Changes to an antibody Fv against a DUF1127 domain-containing protein

Target, a DUF1127 domain-containing protein from Rhodobacterales: MACATNIHSPQARAADRLAAWWDTLQEAINRRLMMRRTVRELNQLSDRELSDLGIARYEIRRIAWHAAYGK

Starting Fv, with each chain numbered sequentially: VH: QVQLQQSGAELVKPGASVKLSCTPSGFDITKHGIQWVKQRPEQGLEWIGRIVPRYDYTKYDPKFQGKATITADTSSNTAYLQLSSLTSEDTAVYYCASQLRDEETDEIKVYWGQGTTVTVSS VL: DIEMTQSPSSLGVSVGEKVTMSCKSSQNLFDSSLNKNMLAWYQQKPGQSPKLLIYWASTRASGVPDRFTGTGSGTDFTLTISSVKAEDLAVYYCQQSLNGTVTFGAGTKLELK

A model of the two together, with the target as the first chain:
């Protein structure tokens, strides 16, 4: 606990909401970047490599979405 | 030598859950998909779904959505099938399977586990 | 959803006979990316796991005798055993794997008379 002041003050609550908003935004950006990296990786795989993974080439975007967002 | 070793037989009560395991030897599950297949007594084969452990990606037959959960633990080289809210319709042999494609000959080989019998009895 | 229909459901044969069994899919199984029909045939003997016989409609898996022949394309597929042996008594399943989904046919049971 770095500071004993005004944990319930309007300024402290506003700062907490801004920090939470930034964390949410940063997480969204990171998931989008992860999705894009996964698409790039999968598109570079040969048909043999995709077959070994059990993946059809048309599934690539769906798999990347799932890896990034858990759906 | 490639083998898929499955966990032992399960006798469970209706409404419970069970978690089955499938551990390949001779290959790394991060490079291959693992399939799960159900076969009720004297019945045909039903595909449950597939996991691609490298991407933690699963795809299920719609019939098994909500019934089955497929997971993998890459550090133990093991895939899992969890079945929830068990009923007598879940009494079956459950197989895992994986397709491997030979690097030199380009031949497809499919390896199956020995099967795990789940018996749901009241 | 791709439906797979196998016929007949059972078939009585004598050793040495030629046997033909059918598998029809509700959709064309041709994958233009792989340039292959995504149809496989499996053999399952009592008390055993299934064994791959044929993949890509007509390619024999390693170690499968040449008396087993897969033919067909699109929606209509046939497995032929040119001269049945006693060891061929099993249930035969066709399987589609188009679009990352898998569907098995109901099977054709091969029995000796």
């Amino acid at each position: 606990m770095a500071c004993a002041t005004n944990i319930h003050s309007p300024q402290a609550r506003a700062a907490d909401r801004l920090a939470a908003w930034w964390d949410t935004l940063q997480e969204a950006i990171n998931r989008r970047l992860m999705m894009r990296r996964t698409v790039r990786e999968l598109n570079q795989l040969s048909d043999r490599e995709l077959s070994d993974l059990g993946i059809a080439r048309y599934e690539i975007r769906r798999i990347a979405w799932h890896a990034a967002y858990g759906k | 030598q490639v083998q898929l070793q499955q966990s032992g037989a399960e006798l469970v009560k209706p409404g419970a859950s069970v978690k089955l395991s499938c551990t390949p030897s001779g290959f790394d599950i991060t490079k291959h998909g693992i399939q799960w297949v159900k076969q009720r007594p004297e019945q045909g084969l039903e595909w449950i779904g597939r996991i691609v452990p490298r991407y933690d990606y699963t795809k299920y037959d719609p019939k098994f959505q909500g019934k089955a959960t497929i997971t993998a633990d890459t550090s133990s080289n093991t895939a899992y099938l969890q079945l929830s809210s068990l009923t007598s319709e879940d009494t079956a042999v459950y197989y895992c399977a994986s397709q491997l494609r030979d690097e030199e000959t380009d031949e497809i080989k499919v390896y199956w586990g020995q099967g795990t019998t789940v018996t749901v009895s009241s | 959803d791709i439906e797979m229909t196998q016929s007949p459901s059972s078939l009585g044969v004598s050793v040495g006979e030629k046997v033909t069994m059918s598998c029809k899919s509700s959709q064309n199984l041709f994958d233009s990316s792989l340039n292959k029909n995504m149809l496989a045939w499996y053999q399952q003997k009592p008390g055993q796991s299934p064994k791959l016989l044929i993949y890509w409609a007509s390619t024999r898996a390693s170690g499968v005798p040449d008396r087993f022949t897969g033919t067909g394309s699109g929606t209509d597929f046939t497995l032929t055993i040119s001269s049945v042996k006693a060891e061929d008594l099993a249930v035969y399943y066709c399987q589609q794997s188009l679009n990352g989904t898998v569907t098995f046919g109901a099977g054709t049971k091969l029995e000796l008379k």

Every structure here is predicted, and every verdict on binding is computed from those structures rather than measured.

1. Q: The starting design, our first reference, has no reliable placement on the target, so its contacts are unknown. Should I expect heavy-chain Arg54Lys and Glu103Tyr together to leave binding as it is, or alter it? A: Expect it to stay about the same. The variant cannot be placed reliably either, and neither change is kept.

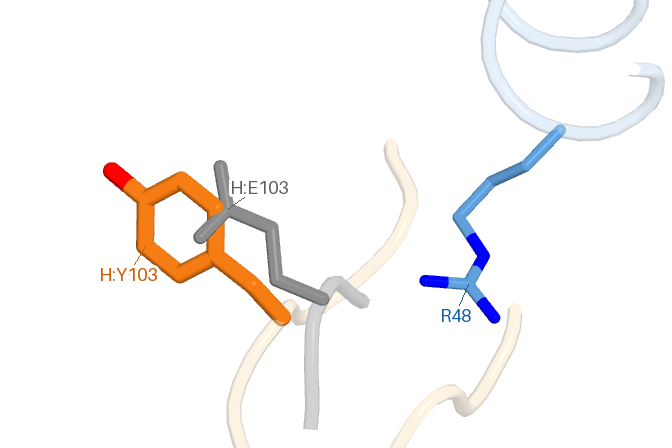
Heavy-chain Glu103Tyr is shown with target Arg48, with the old side chain in gray, the new one in orange and the target residue in blue. The close-ups each come from a single predicted structure, whose polar contacts are dashed; the text goes by what most predictions agree on, which may be fewer bonds.

2. Q: The contacts of heavy-chain Thr58 are likewise unknown. How would you categorise Thr58Val: affinity-enhancing, affinity-reducing or affinity-neutral? A: Affinity-neutral, by prediction. Swapping a hydroxyl for a methyl leaves the docking uncertain, and the reference stands.

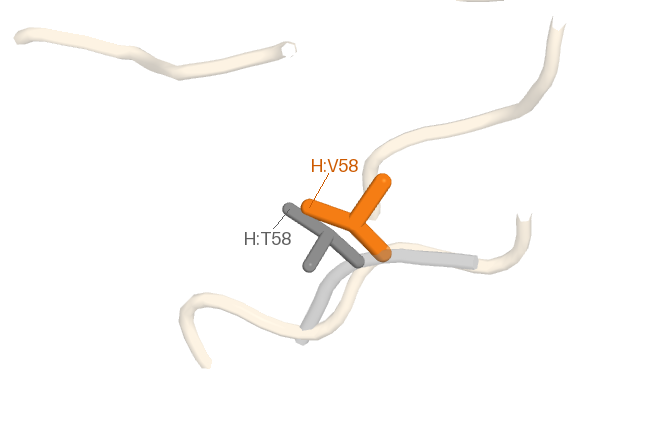
Heavy-chain Thr58Val is shown, with no target residue near enough to draw.

3. Q: Heavy-chain Tyr57, in CDR-H2, also has no assignable partner. Does predicted binding rise after Tyr57Gln? A: Yes, it rises, and this variant becomes the reference. The Fv now takes a definite position, with Gln57 against target Ile63, a helix residue. A flexible amide may settle here more easily than tyrosine, though there is no trustworthy earlier complex to compare.

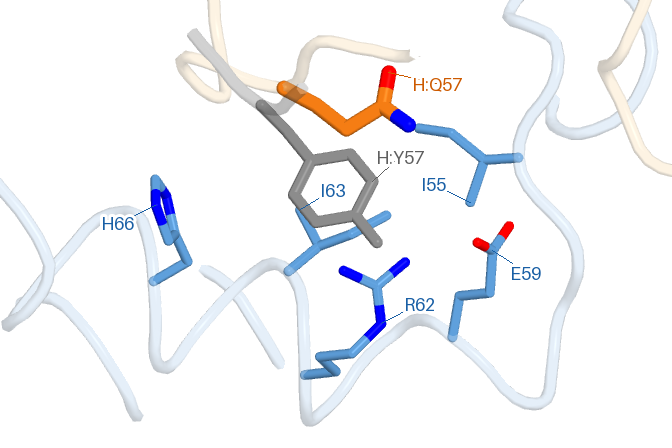
Heavy-chain Tyr57Gln is shown with target Ile55, Glu59, Arg62, Ile63 and His66.

4. Q: Light-chain Leu34, in CDR-L1, rests against target Asp47, Arg48 and Ser51. Is Leu34Glu harmful or helpful to the complex? A: Harmful, as modelled, so leucine stays. The variant no longer docks convincingly. Glutamate probably gives up leucine's nonpolar packing and brings a negative charge close to target Asp47, costs that the nearby arginine does not seem to offset.

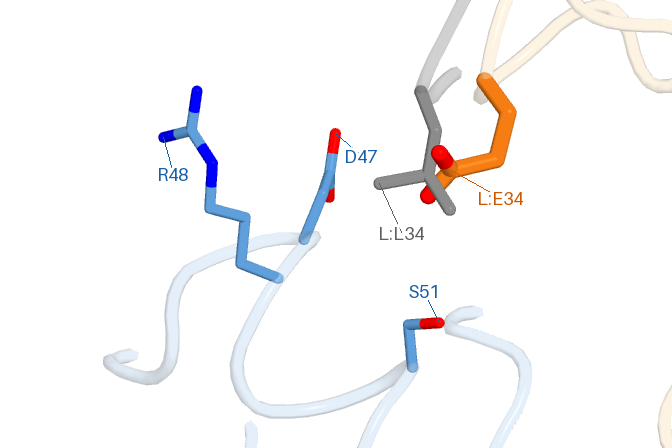
Light-chain Leu34Glu is shown with target Asp47, Arg48 and Ser51.

5. Q: Light-chain Met38, in the same loop, only grazes target Ser51. Please excuse the basic question, but what does Met38Tyr do to affinity? A: It greatly reduces predicted affinity, and the change is dropped. No dependable placement remains. So slight a contact hardly explains the loss, but a rigid ring replacing a flexible chain may crowd the interface or distort CDR-L1.

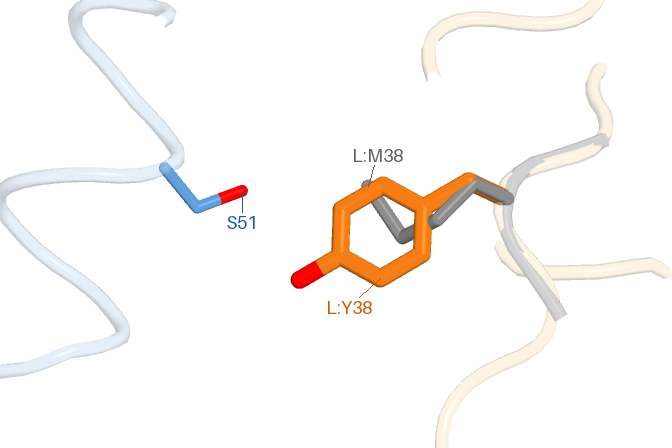
Light-chain Met38Tyr is overlaid on the reference's pose, with target Ser51.

6. Q: Heavy-chain Gly33, in CDR-H1, brushes target Leu53, while heavy-chain Glu103, in CDR-H3, has no consistent target partner. Should I expect Gly33Ala with Glu103Pro to leave binding intact, or alter it? A: Expect it to alter for the better, and both changes enter the reference. Ala33 packs against target Leu53, while Pro103 still has no regular partner. Heavy-chain Arg50 loses its packing with target Gly54, and heavy-chain Gln99 its hydrogen bond to target Asp52. The added methyl may improve hydrophobic contact and proline may stiffen its loop, but their effects cannot be separated.

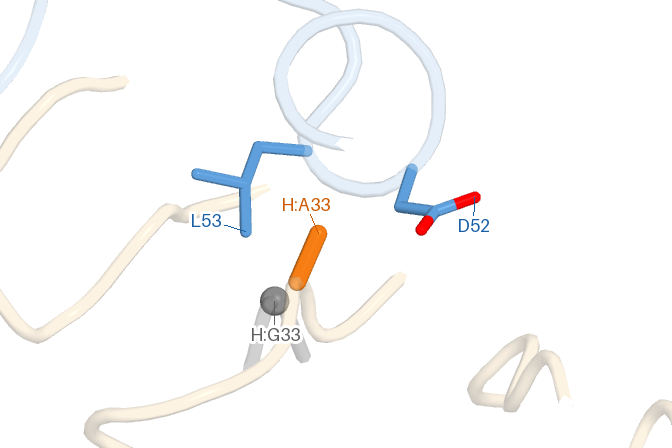
Heavy-chain Gly33Ala is shown with target Asp52 and Leu53.

7. Q: Heavy-chain His32, in CDR-H1, makes glancing contact with target Leu53. Is His32Tyr affinity-enhancing, affinity-reducing or affinity-neutral? A: Affinity-neutral in the prediction, so the reference keeps histidine. Tyrosine meets target Leu53 just as lightly, suggesting that the larger ring finds little extra surface to cover.

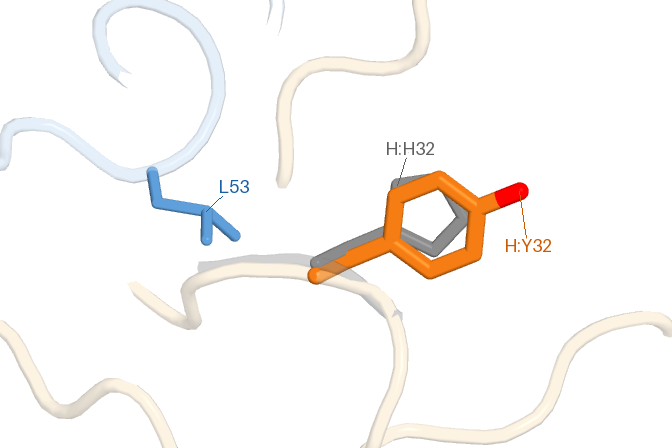
Heavy-chain His32Tyr is shown with target Leu53.

8. Q: Light-chain Ser33, in CDR-L1, lies against target Asp47. Does binding rise after Ser33Asn? A: No, predicted binding stays flat, and serine is retained. Asparagine meets the same aspartate, so either small, neutral, polar side chain appears adequate.

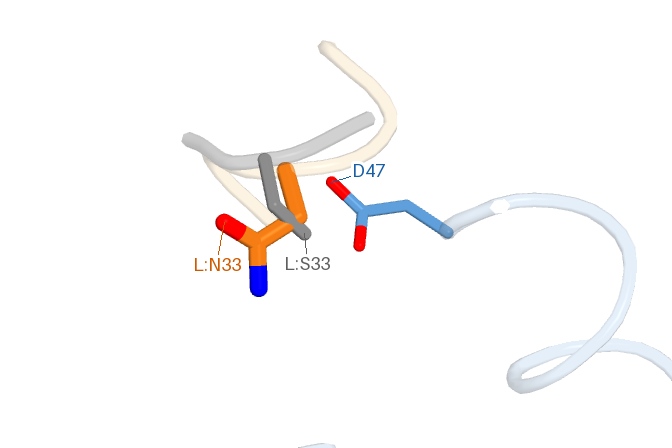
Light-chain Ser33Asn is shown with target Asp47.

9. Q: Heavy-chain Lys109, in CDR-H3, makes no persistent contact with the target. Is Lys109Leu harmful or helpful to the complex? A: Helpful, by prediction, and it joins the reference. Leucine makes no lasting contact either, but others shift. Heavy-chain Gln99 regains its hydrogen bond to target Asp52, and heavy-chain Asp106 gains a backbone hydrogen bond to target Arg48. Heavy-chain Arg101 gives up its packing and salt bridge with target Asp52. The benefit is probably indirect, through the shape of CDR-H3.

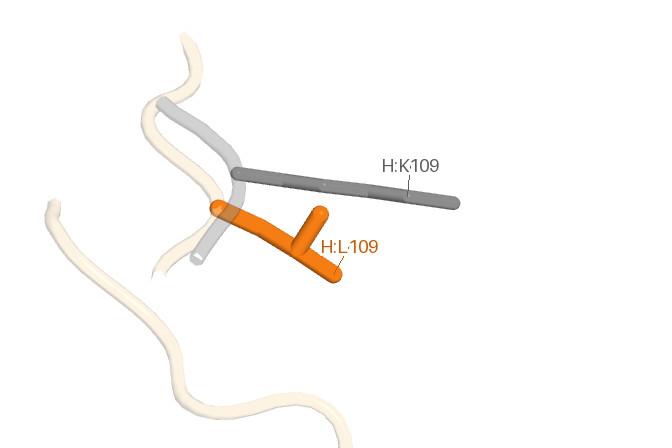
Heavy-chain Lys109Leu is shown, with no target residue near enough to draw.

10. Q: Heavy-chain Gln99, in CDR-H3, hydrogen-bonds to target Asp52. What does Gln99Val do to affinity? A: It reduces modelled affinity, so glutamine stays. Valine scarcely reaches the aspartate, and its short, nonpolar side chain cannot donate a hydrogen bond. Depriving the carboxylate of a polar partner is the likely cost.

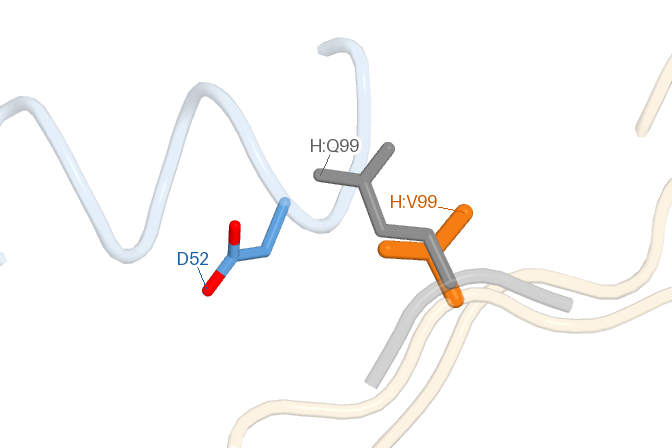
Heavy-chain Gln99Val is shown with target Asp52.

11. Q: Heavy-chain Val52, in CDR-H2, packs against target Leu53, and light-chain Ser33 against target Asp47. Should I expect heavy-chain Val52Lys with light-chain Ser33Arg to leave binding intact, or alter it? A: Expect it to become much worse, and neither change is kept. The Fv loses its well-defined position. Lysine may force a charge against a hydrophobic patch, and arginine may be too bulky where serine and asparagine fit, despite the nearby aspartate. Either or both could be responsible.

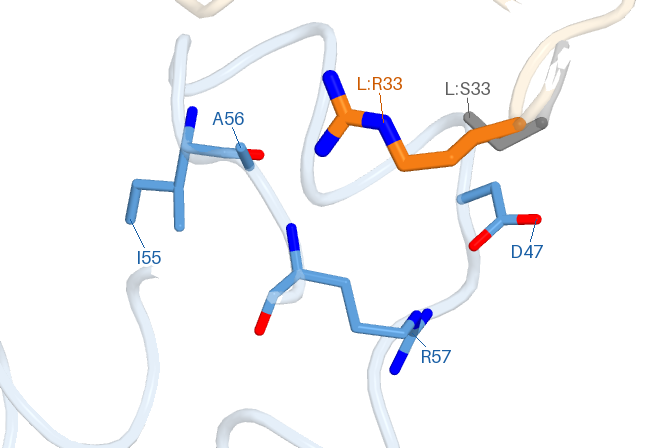
Light-chain Ser33Arg is overlaid on the reference's pose, with target Asp47, Ile55, Ala56 and Arg57.

12. Q: Heavy-chain Asp106, in CDR-H3, forms a salt bridge and a backbone hydrogen bond with target Arg48. Would you class Asp106Ser as affinity-enhancing, affinity-reducing or affinity-neutral? A: Affinity-neutral, as computed, and the reference stands. Serine loses the salt bridge but keeps the backbone bond, which suggests that the charge pairing is dispensable.

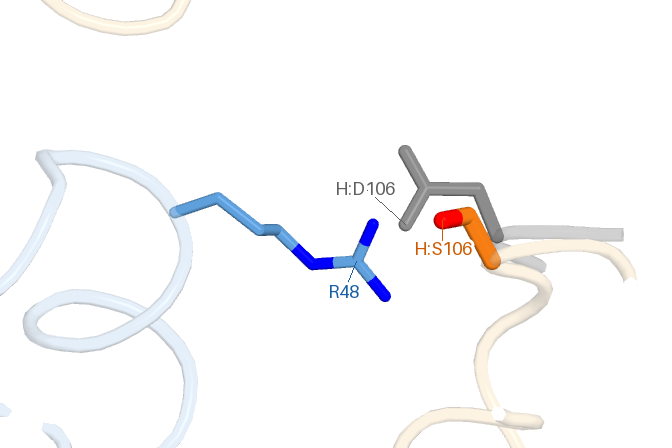
Heavy-chain Asp106Ser is shown with target Arg48.

13. Q: Heavy-chain Gln57 sits against target Ile63. Does predicted binding rise after Gln57Trp? A: Yes, it rises, and tryptophan enters the reference. It spreads across target Arg62, Ile63 and His66, while heavy-chain Asp56 gains a backbone hydrogen bond to that histidine. The broad indole probably covers this helix more fully. Aromaticity alone seems insufficient, since tyrosine fares worse than glutamine, albeit in an earlier design.

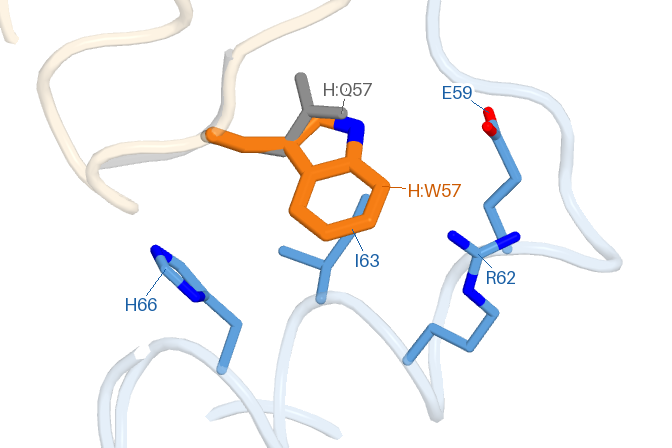
Heavy-chain Gln57Trp is shown with target Glu59, Arg62, Ile63 and His66.

14. Q: Heavy-chain Ala33 rests on target Leu53. Is Ala33Ser harmful or helpful to the complex? A: Neither; it is predicted to be roughly neutral, and alanine stays. Serine still packs against target Leu53, although heavy-chain Val52 stops doing so and heavy-chain Arg50 loses its hydrogen bond to that leucine's backbone. A small side chain may suffice here, but the contacts do not explain why those losses cost so little.

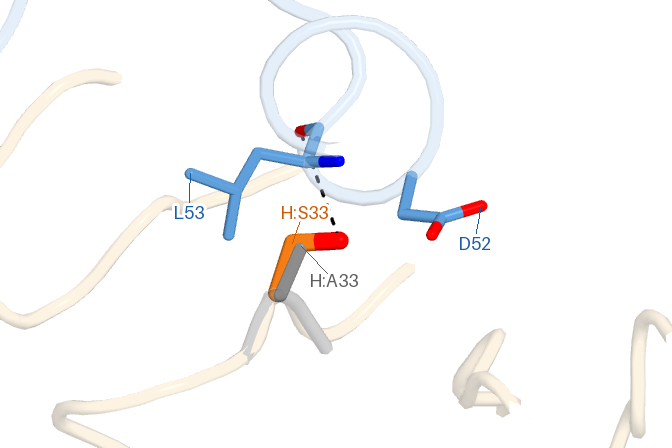
Heavy-chain Ala33Ser is shown with target Asp52 and Leu53.

15. Q: Light-chain Asn99, in CDR-L3, skims target Ala56 and Tyr58. What does Asn99Tyr do to affinity? A: It leaves predicted affinity about the same and is not adopted. The new ring keeps only a faint contact with target Tyr58, probably because this position lies at the rim of the interface.

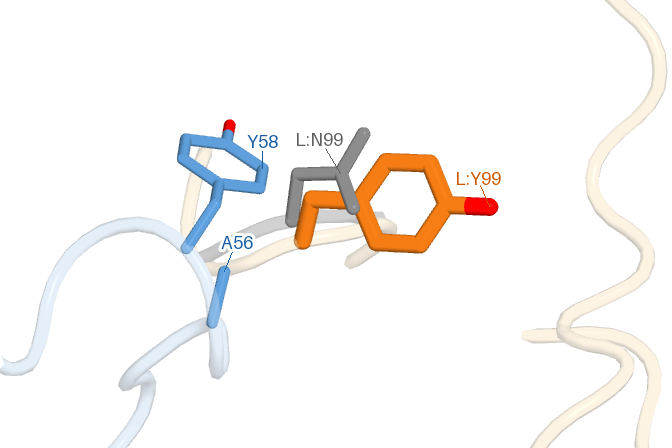
Light-chain Asn99Tyr is shown with target Ala56 and Tyr58.

The best design comes from trial 13. It carries heavy-chain Gly33Ala, Tyr57Trp, Glu103Pro and Lys109Leu, with the light chain unchanged. Its interface is confidently modelled, and it is predicted to bind far better than the start.

Final Fv: VH: QVQLQQSGAELVKPGASVKLSCTPSGFDITKHAIQWVKQRPEQGLEWIGRIVPRYDWTKYDPKFQGKATITADTSSNTAYLQLSSLTSEDTAVYYCASQLRDPETDEILVYWGQGTTVTVSS VL: DIEMTQSPSSLGVSVGEKVTMSCKSSQNLFDSSLNKNMLAWYQQKPGQSPKLLIYWASTRASGVPDRFTGTGSGTDFTLTISSVKAEDLAVYYCQQSLNGTVTFGAGTKLELK

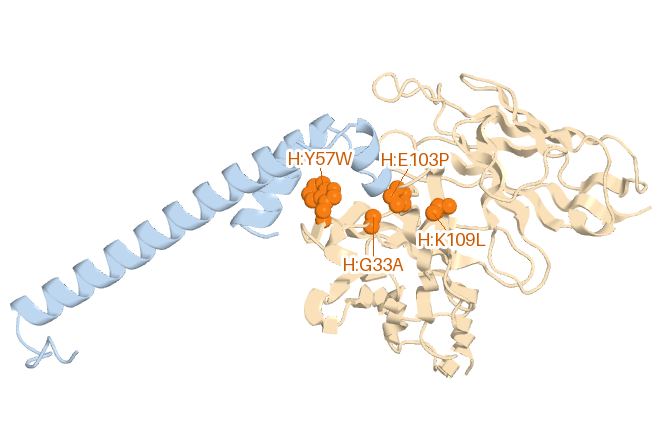
The whole final complex is shown with the target in pale blue, the binder in pale orange and the side chains that differ from the start as orange spheres.

What does this target want from a binder? The predictions favor a broad tryptophan at heavy-chain 57 over target Arg62, Ile63 and His66. Around target Leu53, they favor a small side chain at heavy-chain 33 and probably a nonpolar one at heavy-chain 52. Target Asp52 appears to want a hydrogen-bond donor such as heavy-chain Gln99, while target Asp47, Arg48 and Ser51 suit the packing of light-chain Leu34. Leucine at heavy-chain 109 is favored over lysine even without steady contact.

The final model also pairs heavy-chain Arg54 and Lys59 with target Glu41 and Glu59 respectively, and sets heavy-chain Tyr55 against target Thr38, Leu42 and Ile63, though no trial isolates these contacts.

The predictions argue against glutamate at light-chain 34, tyrosine at light-chain 38, valine at heavy-chain 99, and long, positively charged side chains placed together at heavy-chain 52 and light-chain 33.